A minibinder against a soluble P-type ATPase from Geobacteraceae

An alanine, exposed near the end of a helix, is the landmark of this site on a soluble P-type ATPase from Geobacteraceae. It leaves a low patch of nonpolar surface, with a tyrosine beside it and glutamates farther back along the helix. All structures here are computed, and changes in binding are judged from those models without any experiment.

The target, possibly one domain of the protein, is: MQITIPSIGSIELKHLVFDYNGTIARDGLLLSNLDKTITDLAGRITIHILTADSGGTVAQEVDGLPCTLHIIASGNEAEQKEAYVQALGADSVVCIGNGANDRLMLKVARLGIAVLEGEGSAVSAILQADIVARSIYDALGLLMVPQRIAATLRS

The starting binder, 64 residues long, is: MEYFVYVLRDFEGRYQFYAVEAKNVEVADRFVATKGYETIISFPVTKEQLADMSKHREYNNYKV

Co-folded model of the target and the binder:
Amino acid sequence: MQITIPSIGSIELKHLVFDYNGTIARDGLLLSNLDKTITDLAGRITIHILTADSGGTVAQEVDGLPCTLHIIASGNEAEQKEAYVQALGADSVVCIGNGANDRLMLKVARLGIAVLEGEGSAVSAILQADIVARSIYDALGLLMVPQRIAATLRS
Amino acid sequence: MEYFVYVLRDFEGRYQFYAVEAKNVEVADRFVATKGYETIISFPVTKEQLADMSKHREYNNYKV
């Protein structure tokens, strides 16, 4: 998907990467009413879920969603998330996250969105993001209506 | 044949990006281990995914 931002130029986003817990889930359960928006976005962008969920419950919760799930190893989670984004090509990636372990991927991605969800939001993640969204729904709404991104980031 | 992406940290602390075509992940892991670098993350990809990723990131390509 392509976004033109006055004073910055055109960017092309090919990948959306988000965390599971605290970003699209609360208390381990996928937040309601995300599936339709995720399915619509998957027609325009490749969607990835990065999580440290070693319990395997994330795979069942996101089963049937048009997303690539990657369960990262324990230890140095922020670096693993950054490395995944770099492998995709950070200049084509939008990241959504809430936690301290998202701070590096939010920084390196072409567009970083921090969310203020019910499990809290790390200040270190907020400081590295380009946009703070009030919720995951508003964050995904930015991608559904890209002119909101242009209006927010224009300088 | 399967495809795997590795992000490695070399001895100078820099990221190295490998794309490995191999029979399976065990063969790919053994090959990558011969380099002696720290694996930061690795994951399987389709040929189509790798082609797209290669437009945005230069990979060291290996067929094992």

That alanine is target A87. The binder lays its sheet across the helix, with V7, Y15, F17, I40, I41 and F43 covering the face around target A83, Y84 and A87, while binder R9 pairs with target E79. The binder's second helix and following loop reach the end of the target helix and nearby K14. This design is the first parent, and each mutant is compared with the parent of the moment.

Under F43->L, the predicted affinity moves downward. In the binder's third strand, the phenylalanine spans target H70, Y84 and A87, whereas leucine reaches only Y84. A broad ring seems to suit this shallow surface better.

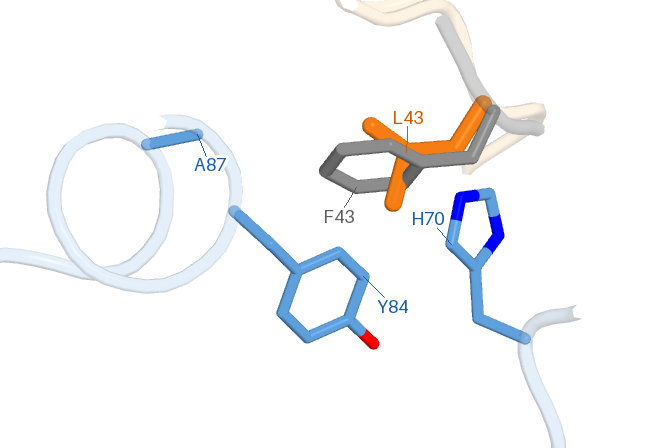
F43->L near target H70, Y84 and A87, with the old side chain gray, the new one orange and target residues blue. The close-ups each come from a single predicted structure, whose polar contacts are dashed; the text follows the consensus of the predictions, so the two can differ.

After Y15->K + D52->E, the binder is predicted to hold the target more tightly, and this mutant becomes the parent. On the second strand, the tyrosine's hydrogen bond to target E79 and contact with A83 give way to a lysine that forms a salt bridge with E82 and a hydrogen bond to Q86. In the second helix, E52 only grazes target K14, losing the aspartate's salt bridge there and its hydrogen bond to target H15. The lysine looks the likelier contributor, but this pair cannot settle that.

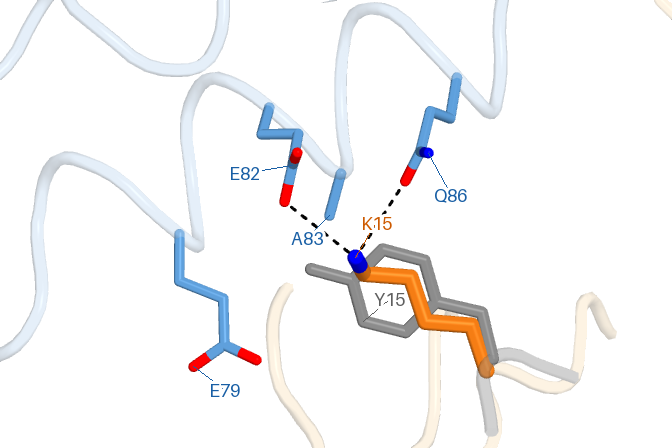
Y15->K with target E79, E82, A83 and Q86.

If the binder takes on R57->Q, its engagement will likely be enhanced, so this substitution is carried forward too. The loop arginine rests against target A87 and hydrogen-bonds to the Q86 backbone, while glutamine merely brushes the area. Binder E52 and H56 settle against target K14 and G89, respectively, so the benefit may be indirect.

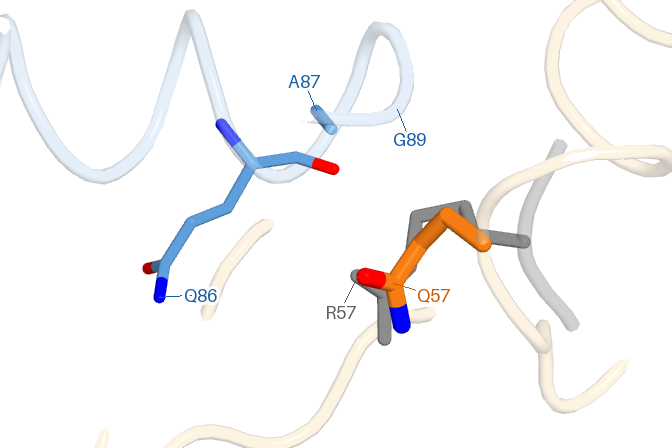
R57->Q with target Q86, A87 and G89.

The calculations indicate that I40->H + E52->T strongly disfavors complex formation. The third-strand isoleucine lies across target E79, Q80 and A83, but histidine finds no lasting contact, and binder R9 loses its salt bridge. Threonine gives up target K14 and just skims H15. Either substitution could contribute.

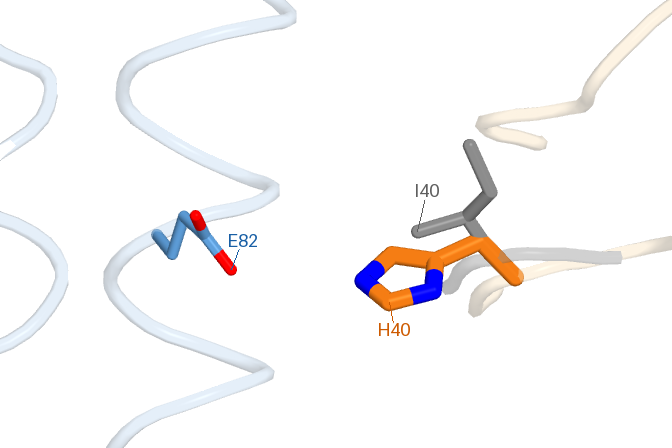
I40->H near target E82, with the old binder laid onto the new pose.

Under Y59->I, the computed affinity drops. This loop tyrosine leans on target A87 and hydrogen-bonds to its backbone, and isoleucine does neither. Binder Q57 picks up a bond to that backbone, apparently without making up the loss.

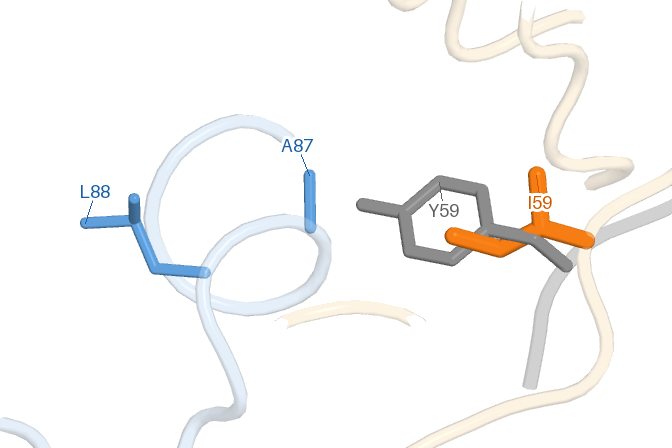
Y59->I with target A87 and L88.

After Y59->T, the modelled binder holds on far more loosely. Threonine also loses target A87, and Q57 again steps in. Its hydroxyl presumably lacks the reach of tyrosine's, though the contacts do not explain why it fares worse than isoleucine.

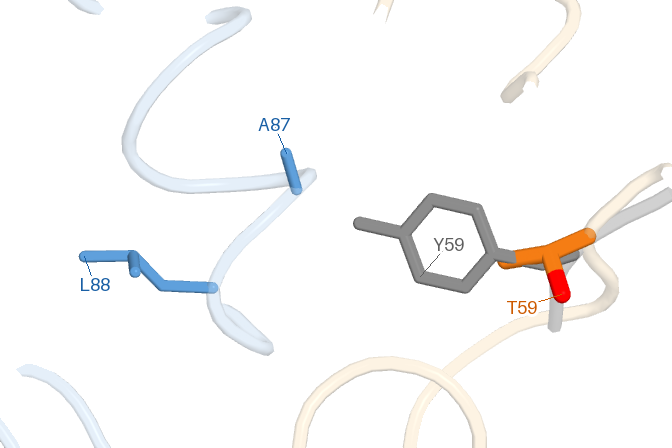
Y59->T with target A87 and L88.

With F43->V + E52->L, engagement will likely be impaired. Valine keeps target H70 and Y84 but lets go of A87, while leucine lies against target K14 and H15 with no charge to offer. The loss of A87 echoes the leucine mutant at 43, although blame cannot be divided here.

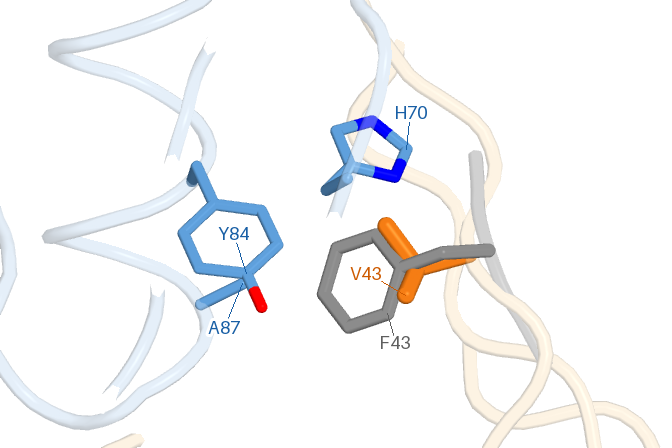
F43->V with target H70, Y84 and A87.

By calculation, R9->K + K15->I disfavors the complex. Lysine on the first strand fails to keep arginine's salt bridge with target E79, and isoleucine drops the one with E82, retaining only a glancing touch on Q86. Leaving both glutamates without these partners is a plausible cause.

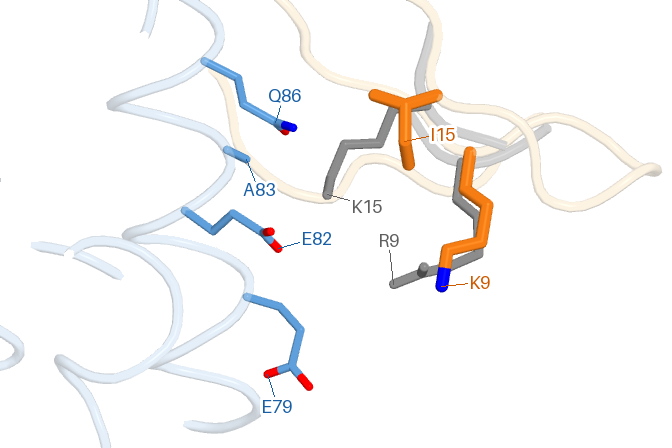
R9->K + K15->I with target E79, E82, A83 and Q86.

Under K15->R, the predicted affinity hardly moves, and the parent keeps its lysine. Arginine preserves the bonds to target E82 and Q86 and adds a salt bridge with E79, but no longer nestles against A83 and Q86. Either long, positive side chain appears to serve.

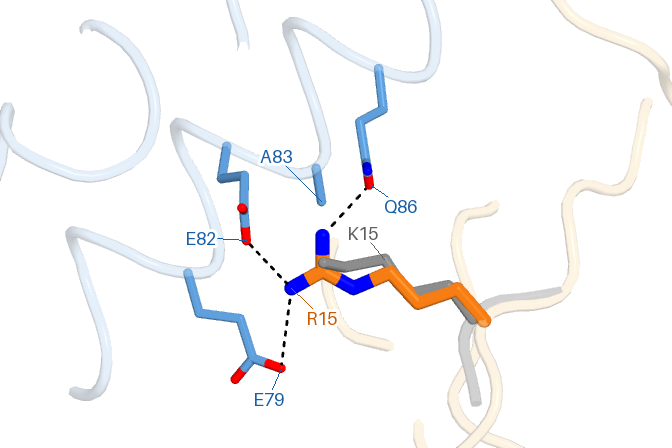
K15->R with target E79, E82, A83 and Q86.

After V5->Y, the binder is expected to grip far more loosely. The first-strand valine only just reaches target A87. Tyrosine makes fuller contact, but binder Y59 loses both its hydrogen bond and its seat on that alanine, suggesting that the new ring crowds out a more useful one.

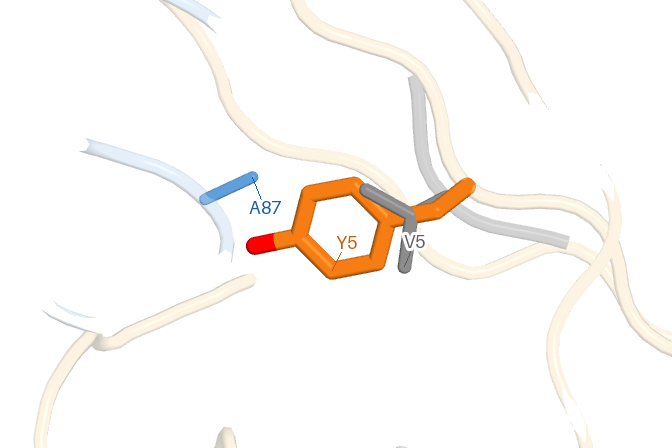
V5->Y with target A87.

If the binder takes on K15->E, engagement will likely suffer. The salt bridge with target E82 and the hydrogen bond to Q86 disappear, leaving only a light touch on Q86. A carboxylate is presumably unwelcome beside the target's glutamates.

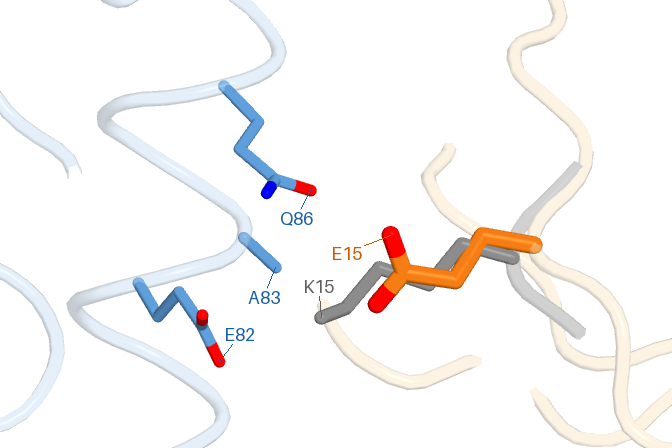
K15->E with target E82, A83 and Q86.

The calculations indicate that I40->H alone disfavors complex formation. Histidine retains target A83 but loses E79 and Q80, and the salt bridge from binder R9 breaks again. Isoleucine may therefore both cover the helix and help keep the arginine aligned. The penalty is smaller than with E52->T alongside, hinting that threonine added a cost there.

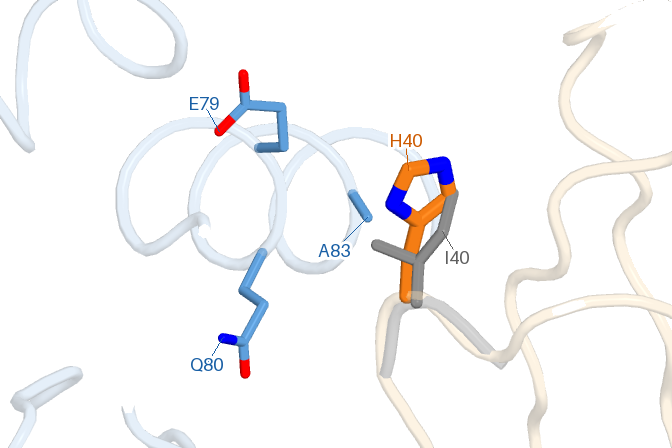
I40->H with target E79, Q80 and A83.

Under K15->Y, the computed affinity falls. The original tyrosine recovers its hydrogen bond to target E79 and its place on A83, but surrenders E82 and Q86. This reversion isolates position 15 and supports a real contribution from lysine to the earlier paired gain.

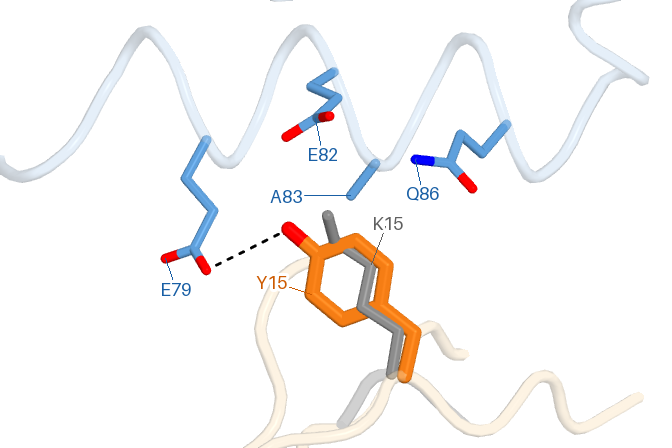
K15->Y with target E79, E82, A83 and Q86.

After F43->S, the binder is predicted to hold on more loosely. Serine scarcely reaches target H70 and leaves Y84 and A87 altogether. A salt bridge appears between binder E52 and target K14, but seems not to compensate for the missing ring.

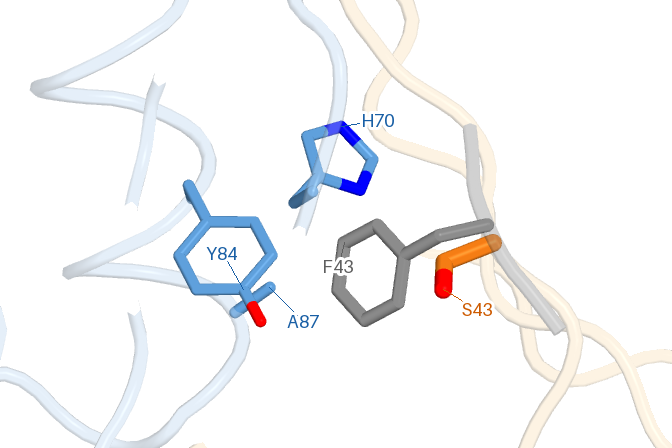
F43->S with target H70, Y84 and A87.

With H56->Y, engagement will likely be preserved, and histidine stays in the parent. Both rings sit in the binder's second helix against target G89 and S92. Tyrosine also touches K14 and hydrogen-bonds to E12, but these additions at the rim bring no clear benefit.

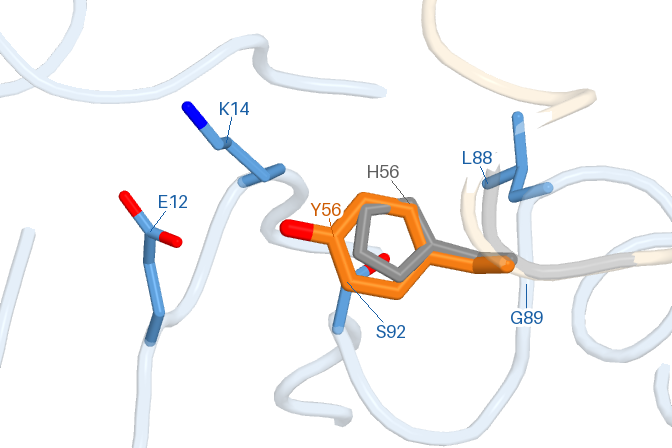
H56->Y with target E12, K14, L88, G89 and S92.

In the calculations, F43->V + Q57->E strongly disfavors the complex. Valine this time keeps target Y84 and A87 but loses H70, and glutamate abandons glutamine's faint contacts. Binder K15, F17 and I41 each lose some contact too. A negative charge may sit badly near the backbone carbonyls that end the target helix, but neither substitution is tested alone.

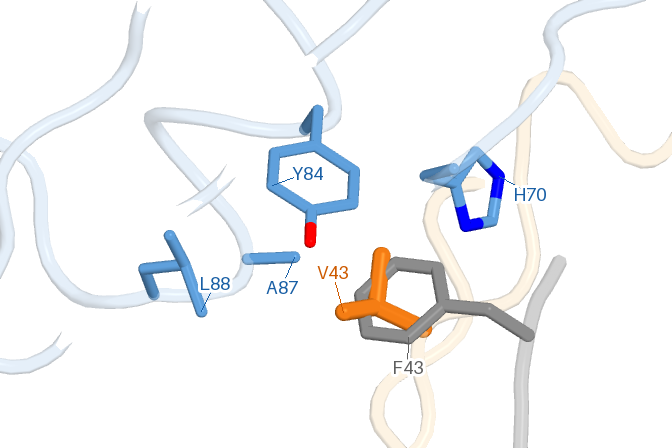
F43->V with target H70, Y84, A87 and L88.

Under T39->I, the predicted affinity is essentially unchanged, and the substitution is not kept. Neither side chain at this third-strand position makes a lasting contact with the target, which fits the result.

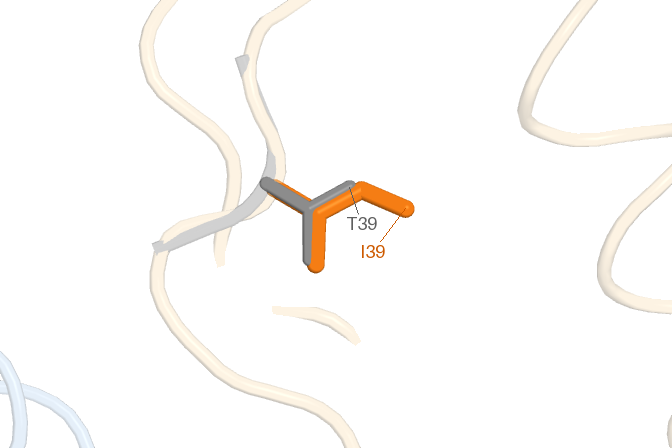
T39->I, with no target residue close enough to be drawn.

The best design carries Y15->K + D52->E + R57->Q. It is predicted to bind far better than the start, with a confidently modelled interface.

Its sequence is: MEYFVYVLRDFEGRKQFYAVEAKNVEVADRFVATKGYETIISFPVTKEQLAEMSKHQEYNNYKV

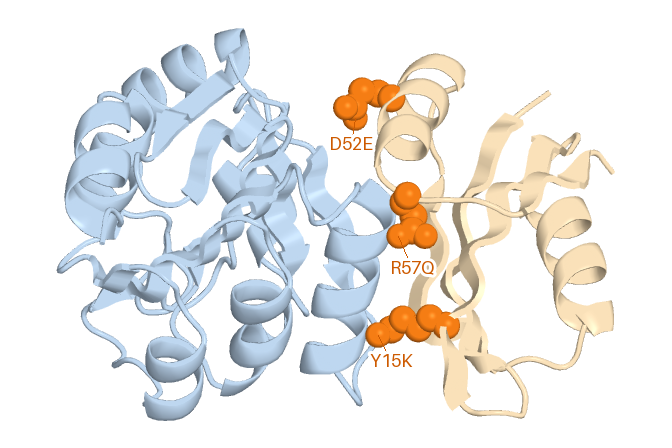
The final complex, with the target pale blue, the binder pale orange and side chains that differ from the start as orange spheres.

The predictions favor a binder that covers the target helix with nonpolar side chains and meets its acidic flank with positive charge. They favor phenylalanine at binder position 43, spanning target H70, Y84 and A87, and isoleucine at 40, across E79, Q80 and A83. Binder V7, F17, I41 and M53 complete that surface, though they are never varied. Position 15 does best with lysine or arginine facing target E82 and Q86, while arginine at 9 pairs with E79. At the end of the helix, the models prefer tyrosine at 59, bonded to the A87 backbone, and glutamine over arginine at 57. Positions 39 and 56 tolerate the alternatives tried, and the preference at 52 remains unresolved.

The things to avoid, by these predictions, are smaller side chains at 43 or 59, histidine at 40, a neutral or acidic residue at 15, and a bulky ring at 5, where an added contact with target A87 comes at the expense of binder Y59.